Design review of an antibody Fv against a Roseivirga toxin

The target was a toxin from Roseivirga: MAQIHLTDRALLDIEDIYGFSVENWGEKTAERYLDQIQDSLLLLEENPKLLLQKPEISNRFKLYQTGAHWLICDVVDNDIFVLTIKHLSMNLLDRLKTLEPTLEEEVSFLYQKALKSKK

The starting Fv, numbered sequentially along each chain, was: VH: QVQLVQSGAEVKKPGASVKVSCKASGYTLTKQRFNWMRQAPGQGLEWMGWISPSDGDTTYADKFQGRVTFTLDTSISTAYMELSRLRSDDTAVYYCARNGFRLIAPPYWGQGTLVTVSS VL: DVVMTQSPLSLPVTLGQPASISCRSSQSHKRLPRIDRLHWYLQKPGQSPQLLIYLVSIRASGVPDRFSGSGSGTDFTLKISRVEAEDVGVYYCMQNQGALSTFGQGTKLEIK

Computed backbone of the complex, before any changes:
């Protein structure tokens, strides 16, 4: 069974999504949307093949749609790393290419931390 | 600069009710929830519930269901907590706390209101 | 009905030495969210609680980097790499998964 890891960047993106949802649709809707994201993470842990390659969004990372957002992911040793979470309407191709070296460093850091916890 | 200012200390007899106010200032995000907590003398923090200005919804901890009511006056940025049928073990400092923009955990806390219930 | 259990409840520490506080959730499993909404507060003597760490590991604004948080699922840890006199107080973990919130019992840190 694959394990899910979220970077600090992905966690901060979740907070942005929550805050935006509260401002626009209220607390109840925002909590429900977080539950949907969490359900998507559980589903991916059980079914890693649901991650897709979509070159029009990223040539490097795998993706999964949850509600109105992309989970931008990488897979290392069968574990899934959620790197960032971005709205479907964003033009992500250039943004993710610019961030690629930083996102790769963040995955490498989290992967090494996860290896130490397994020992 | 965000401030939460609570009403002053109160002394009540068993069976009475108390209403504590919490006025927010310096806070432009008027839709974020107000949380209510209490702390009996020498004891830990206890969550009582929250009220959301964004959708008017309330959530009460089971322990207080039926005895506590949260209300809002959004025109003066003030939340209220009313606790009825007071008992001596309701003696505590009562806190309001408010979520920040893009923060799931409440970073802004009022100064606390001591409510003493004694015959 | 989530219960958060802290350990230890009393933590005397020598200045300059590390400290570690554990927080465990009674919510053991199945469908546990992968977004752990677990936070840490410090209540200094005579003060309101202040947020130290949110979402397990992210330090709140102005919190020194000697504070760190870790853990996942049901087991979480707050660490202080070098305890200073200003760190005295009661530390609370808090979870706010879903509509409900729960505090741990608190850990009183004091200088021995």
């Amino acid at each position: 069974m694959a394990q899910i890891h979220l970077t600090d960047r992905a966690l901060l993106d979740i907070e942005d999504i929550y805050g935006f949802s509260v401002e626009n649709w209220g607390e109840k809707t925002a909590e429900r949307y977080l539950d949907q994201i969490q359900d998507s993470l559980l589903l991916l842990e059980e079914n890693p093949k649901l991650l897709l390659q979509k070159p029009e969004i990223s040539n490097r990372f795998k993706l999964y749609q949850t509600g109105a957002h992309w989970l931008i992911c990488d897979v290392v040793d069968n574990d899934i790393f959620v790197l960032t979470i971005k709205h479907l309407s964003m033009n992500l191709l250039d943004r993710l290419k610019t961030l690629e070296p930083t996102l790769e460093e963040e995955v490498s850091f989290l992967y090494q931390k996860a290896l130490k916890s397994k020992k | 600069q965000v401030q939460l200012v609570q009403s002053g200390a109160e002394v009540k007899k068993p069976g009475a009710s108390v209403k504590v106010s919490c006025k927010a200032s310096g806070y432009t995000l008027t839709k974020q929830r107000f949380n209510w907590m209490r702390q009996a003398p020498g004891q830990g923090l206890e969550w009582m519930g929250w009220i959301s200005p964004s959708d008017g919804d309330t959530t009460y901890a089971d322990k207080f269901q039926g005895r506590v009511t949260f209300t809002l006056d959004t025109s003066i940025s003030t939340a209220y907590m009313e606790l009825s049928r007071l008992r001596s073990d309701d003696t505590a400092v009562y806190y309001c706390a408010r979520n920040g923009f893009r923060l799931i955990a409440p970073p802004y806390w009022g100064q606390g209101t001591l409510v003493t219930v004694s015959s | 009905d989530v219960v958060m259990t802290q350990s230890p409840l009393s933590l005397p520490v020598t200045l300059g030495q590390p400290a570690s506080i554990s927080c465990r959730s009674s919510q053991s499993h199945k469908r546990l969210p992968r977004i752990d909404r677990l936070h840490w507060y410090l209540q200094k003597p005579g003060q309101s609680p202040q947020l130290l760490i949110y979402l397990v590991s992210i330090r709140a604004s102005g919190v020194p980097d000697r504070f760190s948080g870790s853990g996942s699922g049901t087991d979480f840890t707050l660490k202080i790499s070098r305890v200073e006199a200003e760190d005295v107080g009661v530390y609370y973990c808090m979870q706010n998964q879903g509509a409900l919130s729960t505090f741990g019992q608190g850990t009183k840190l004091e200088i021995k």

The structures and binding outcomes described here are all predictions, with no experimental measurements behind them.

Heavy-chain Q32Y/S54T: essentially no change in predicted binding. In CDR-H1, Tyr32 rested against target Val22 and hydrogen-bonded to Glu23, both of which glutamine had only grazed. In CDR-H2, Thr54 gave up serine's contacts with target Gly26 and the Glu27 backbone. Gain and loss may have cancelled, and the starting Fv remained the parent sequence.

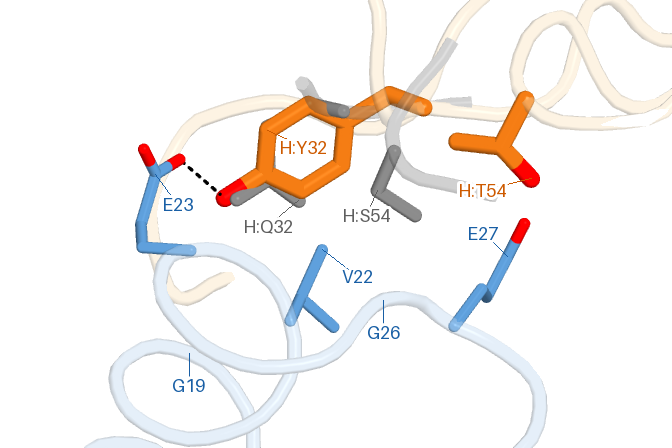
Heavy-chain Q32Y/S54T near target Val22, Glu23 and Glu27, with old side chains gray, new ones orange and target residues blue. Only one of the repeated predictions is pictured each time, with dashes for its possible hydrogen bonds; the text counts only contacts that most of the models share.

The next candidate carried heavy-chain F101S. It was predicted to help binding. Phe101 in CDR-H3 had leaned on target Glu23, whereas serine made no lasting contact. Light-chain Arg34 gained packing against target Leu42 and Glu45, but the local contacts did not explain the improvement. The edit was kept.

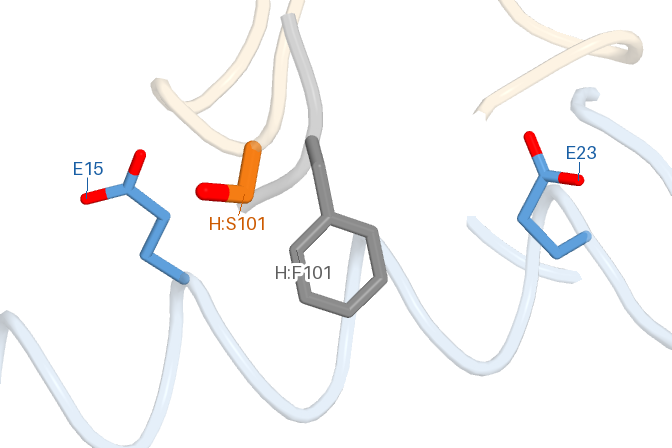
Heavy-chain F101S with target Glu15 and Glu23.

The candidate with heavy-chain L29I and light-chain R34G underperformed the parent sequence in the predictions. Arg34 in CDR-L1 had covered target Ile4, Leu41 and Leu42 and formed a salt bridge with Glu45, and glycine lost all of this. Heavy-chain Ile29 also drew back from target Glu23. Uncovering the hydrophobic patch seemed the likelier cost, though the edits were not separated. Both were dropped.

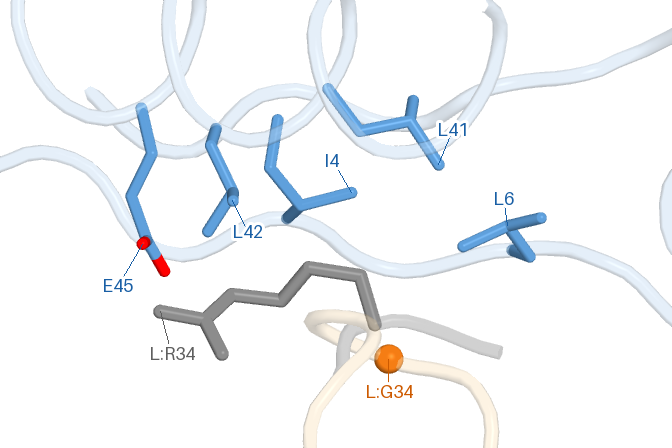
Light-chain R34G with target Ile4, Leu41, Leu42 and Glu45.

Heavy-chain I104L with light-chain I58L: a better predicted binder. Leu104 in CDR-H3 lay against target Tyr18 as isoleucine had. Leu58 in CDR-L2 retained target Leu11 and Leu12 and also reached Asp8. Moving the side-chain branch outward may have improved the fit at either site. Both edits entered the parent sequence.

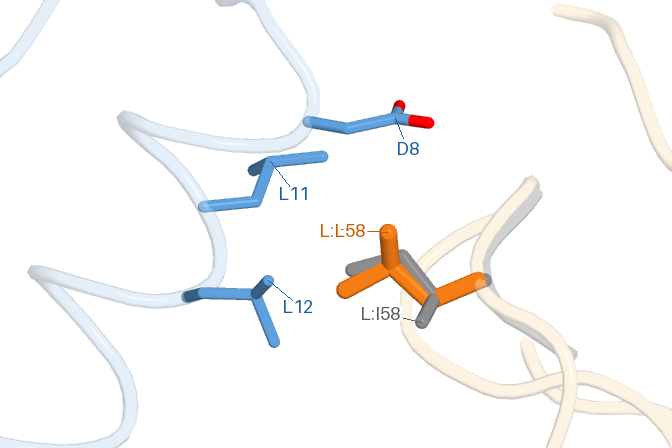
Light-chain I58L with target Asp8, Leu11 and Leu12.

Next came heavy-chain Q32H/P107G with light-chain P33K. The combination hurt modelled binding. Light-chain Lys33 gained a salt bridge to target Asp35, and heavy-chain His32 still touched target Val22. However, heavy-chain Leu29 lost target Glu23, and heavy-chain Ser54 lost target Gly26 and Glu27. Heavy-chain position 107 had no stable contact either way, so any effect there was probably indirect. None was retained.

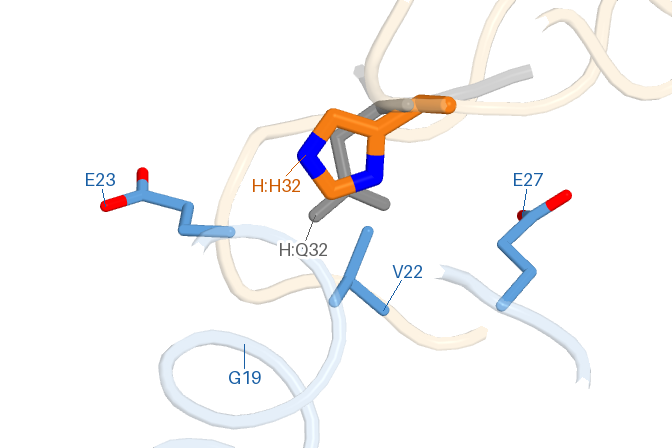
Heavy-chain Q32H with target Gly19, Val22 and Glu23.

The candidate with light-chain H29L/P33K fell far below the parent sequence in predicted binding. Neither position engaged the target much before or after, but nearby light-chain Arg34 lost target Leu42, and light-chain Ile35 lost target Leu41. The edits may have disturbed the CDR-L1 shape that presented those side chains, and they were discarded.

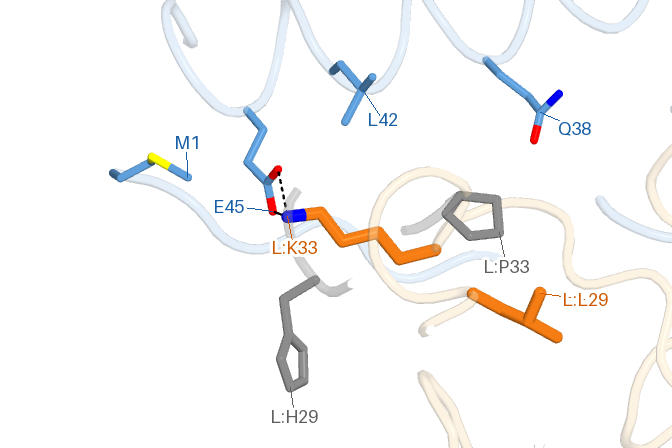
Light-chain H29L/P33K with target Gln38, Leu42 and Glu45.

Heavy-chain R33I/R102N: a worse predicted binder. Arg33 in CDR-H1 had held target Glu27 through a salt bridge, packing and a backbone hydrogen bond, none of which survived with isoleucine. Asn102 in CDR-H3 traded a backbone hydrogen bond to target Glu15 for a bond to Asp16. Removing positive charge from this acidic surface plausibly did the harm. The parent sequence stood.

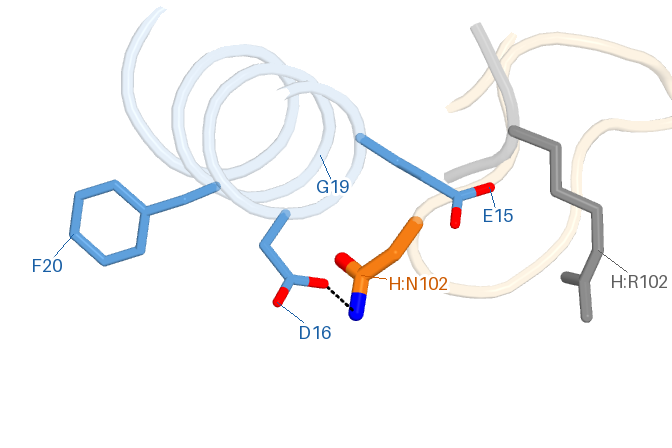
Heavy-chain R102N near target Glu15 and Asp16, with the old binder laid onto the new pose.

Heavy-chain R102V was then combined with light-chain R34L/S57Q. Together they helped computed binding. Light-chain Leu34 gave up the salt bridge to target Glu45 but added Ile4 to its packing against Leu41, Leu42 and Glu45, a mostly nonpolar surface suited to leucine. Light-chain Gln57 hydrogen-bonded to target Asp8 and lay against Leu11, which serine had scarcely reached. Heavy-chain Val102 largely let go of target Glu15. All three were carried forward, with their separate effects unresolved.

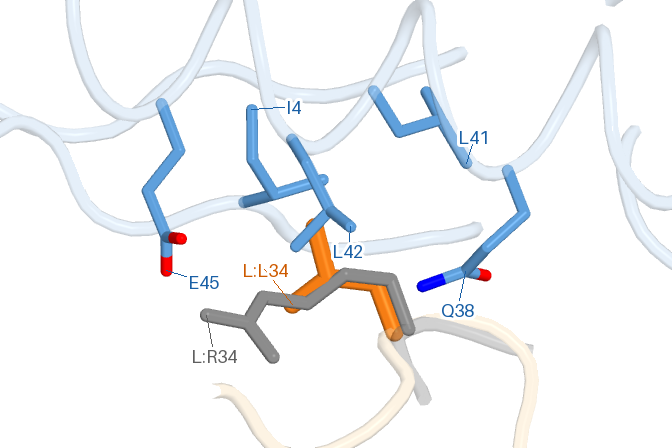
Light-chain R34L with target Ile4, Leu41, Leu42 and Glu45.

The candidate with heavy-chain L103P was predicted to outbind the parent sequence. Proline preserved the packing against target Glu15 and Gly19, although leucine's backbone hydrogen bond to Glu15 disappeared. New hydrogen bonds joined heavy-chain Gln32 to target Gly19 and Glu23, and heavy-chain Ser52 to target Glu27. A more compact residue in CDR-H3 may have let the neighboring loops settle closer. The edit was adopted.

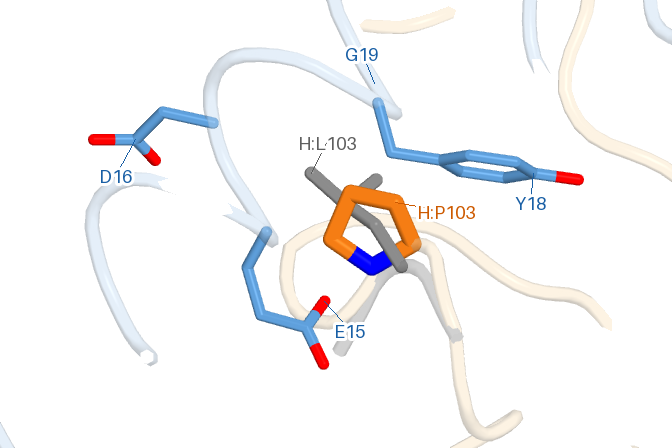
Heavy-chain L103P with target Glu15, Tyr18 and Gly19.

Heavy-chain Q32H/S54G with light-chain L34R: a worse binder by prediction. Heavy-chain His32 lacked glutamine's bond to the target Gly19 backbone, and heavy-chain Gly54 lacked serine's bond to the target Glu27 backbone. Light-chain Arg34 recovered its salt bridge with target Glu45 but lost Leu42. Any of these losses could have contributed, and the parent sequence was unchanged.

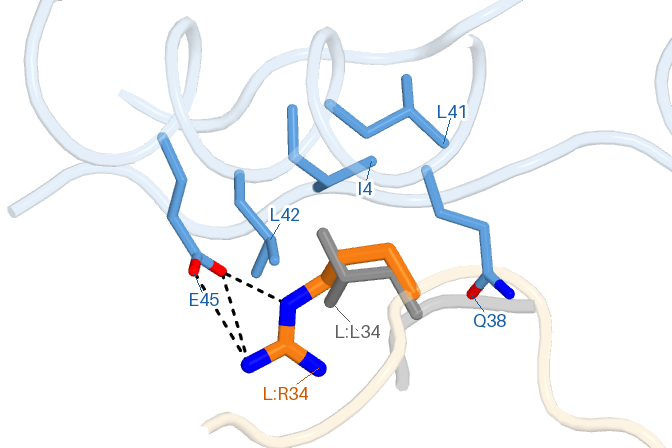
Light-chain L34R with target Ile4, Leu41, Leu42 and Glu45.

The following candidate carried light-chain R31P/L58G. It hurt predicted binding severely. Arg31 in CDR-L1 had lain against target Leu42 and paired with Glu46, and proline did neither. Gly58 in CDR-L2 merely brushed target Leu11, where leucine had covered Asp8, Leu11 and Leu12. The Fv also shifted on the target, perhaps because two separate supports went at once. Neither edit was kept.

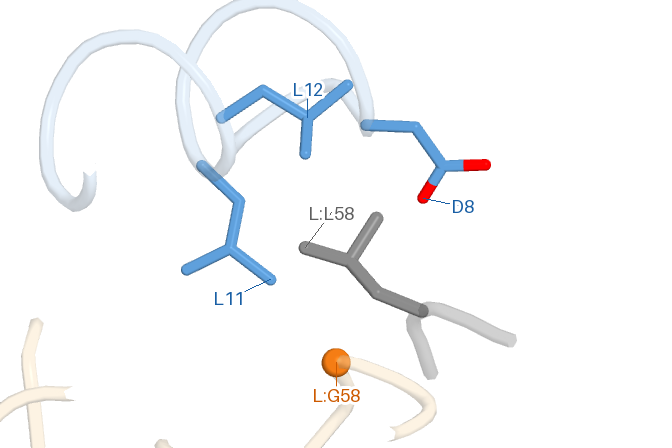
Light-chain L58G with target Asp8, Leu11 and Leu12.

The candidate with light-chain I35E trailed the parent sequence by a wide margin in modelled binding. Ile35 in CDR-L1 had nestled against target Ile14 and Leu41, with a backbone hydrogen bond to Gln38. Glutamate only lay against Gln38. Light-chain Leu32 picked up hydrophobic contacts nearby, without making up the loss. This lone edit suggested that the nonpolar site tolerated a carboxylate poorly, and Ile35 stayed.

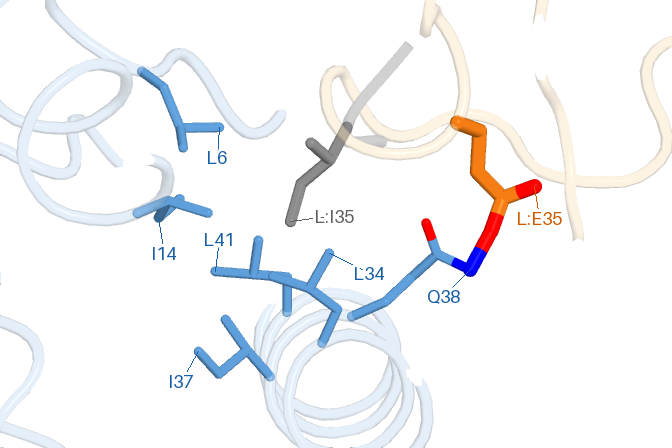
Light-chain I35E with target Ile14, Gln38 and Leu41.

Heavy-chain P103N: no appreciable change in expected binding. Asparagine stayed against target Gly19 and replaced proline's packing on Glu15 with hydrogen bonds, while heavy-chain Gln32 lost contacts with target Gly19, Val22 and Glu23. The exchange appeared roughly even, suggesting that the proline ring was not essential. The parent sequence kept Pro103.

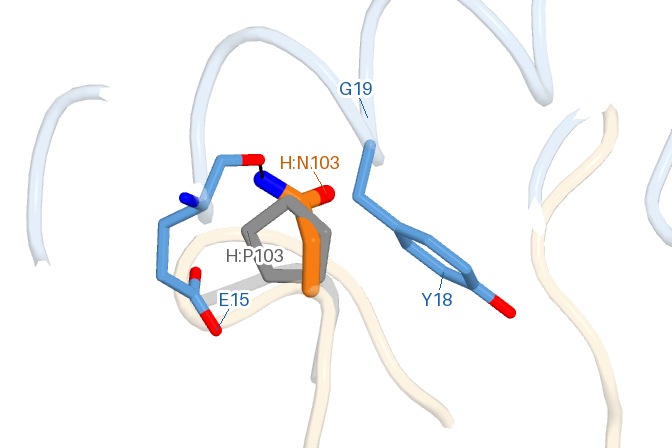
Heavy-chain P103N with target Glu15, Tyr18 and Gly19.

Heavy-chain L29R/S52Q followed. It left predicted binding about where it was. Arg29 in CDR-H1 touched target Gly19 as well as Glu23, while Gln52 in CDR-H2 stayed against target Glu27 without serine's hydrogen bond. Heavy-chain Arg33 lost its links to target Tyr18 and Glu31. The added charge formed no salt bridge, and the pair was not taken forward.

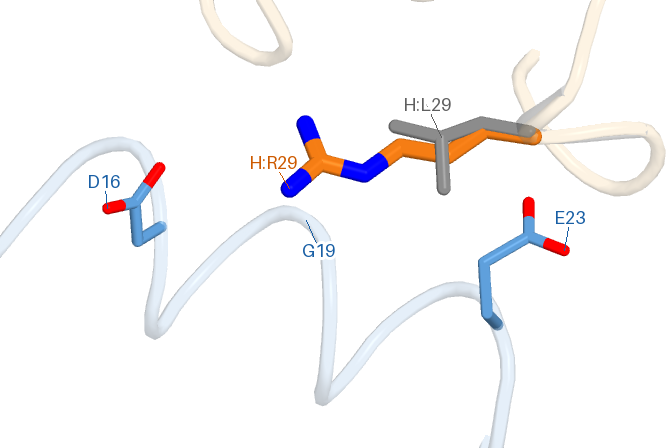
Heavy-chain L29R with target Asp16, Gly19 and Glu23.

The candidate with light-chain L32Q/L34R/Q57S was predicted to underperform the parent sequence. Light-chain Arg34 again paired with target Glu45, but lost Ile4 and the backbone bond to Gln38. Light-chain Ser57 kept the hydrogen bond to target Asp8 without the packing against Leu11, and light-chain position 32 remained peripheral. Reduced hydrophobic coverage was a plausible cause, and the edits were set aside.

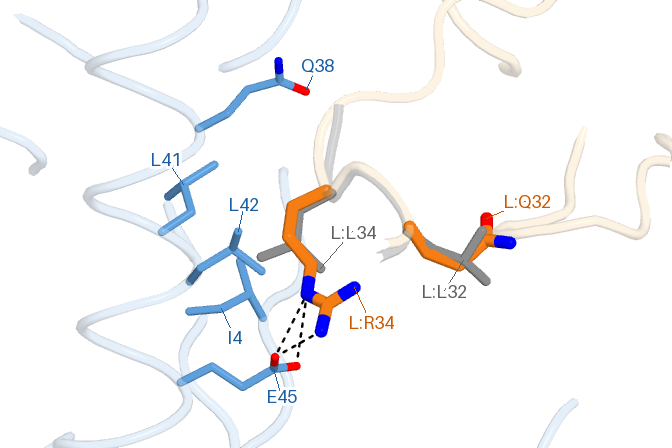
Light-chain L32Q/L34R with target Ile4, Gln38, Leu42 and Glu45.

The best design carried heavy-chain F101S/R102V/L103P/I104L and light-chain R34L/S57Q/I58L. It had a confidently modelled interface and was predicted to bind far better than the starting Fv.

Its sequence was: VH: QVQLVQSGAEVKKPGASVKVSCKASGYTLTKQRFNWMRQAPGQGLEWMGWISPSDGDTTYADKFQGRVTFTLDTSISTAYMELSRLRSDDTAVYYCARNGSVPLAPPYWGQGTLVTVSS VL: DVVMTQSPLSLPVTLGQPASISCRSSQSHKRLPLIDRLHWYLQKPGQSPQLLIYLVQLRASGVPDRFSGSGSGTDFTLKISRVEAEDVGVYYCMQNQGALSTFGQGTKLEIK

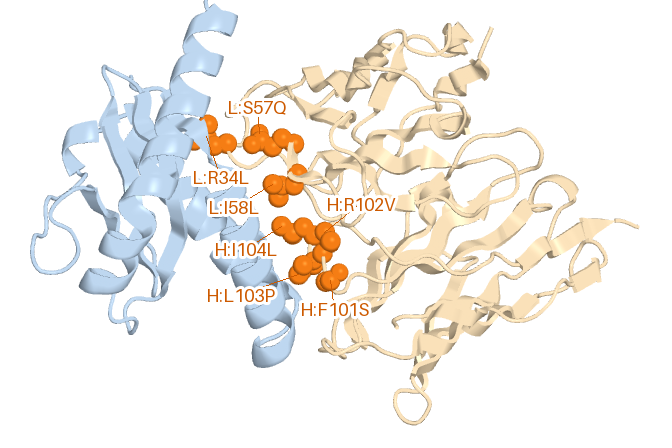
The final complex, with the target pale blue, the binder pale orange and side chains that differ from the start as orange spheres.

On the light chain, the predictions favored aliphatic side chains over the target's hydrophobic surfaces. The clearest case was Ile35, against target Ile14 and Leu41. Evidence from combined edits supported Leu34 against target Ile4, Leu41 and Leu42, and Leu58 against target Leu11 and Leu12. Long polar side chains suited the acidic edges, with Gln57 reaching target Asp8 and Arg31 reaching target Glu46.

On the heavy chain, the favored arrangement put a positive Arg33 by target Glu27 and Glu31, a hydrogen-bonding Gln32 by target Gly19 and Glu23, and the small hydroxyl side chains of Ser52 and Ser54 by target Glu27. In CDR-H3, serine was preferred to phenylalanine at 101, proline or asparagine served at 103, and Leu104 covered target Glu15 and Tyr18.

The predictions argued most directly against glutamate at light-chain 35. Combined edits also cautioned against glycine at light-chain 34 or 58, returning light-chain 34 to arginine for its salt bridge, and removing heavy-chain Arg33 or light-chain Arg31. They likewise favored leaving light-chain His29 and Pro33 in place, although those residues hardly met the target.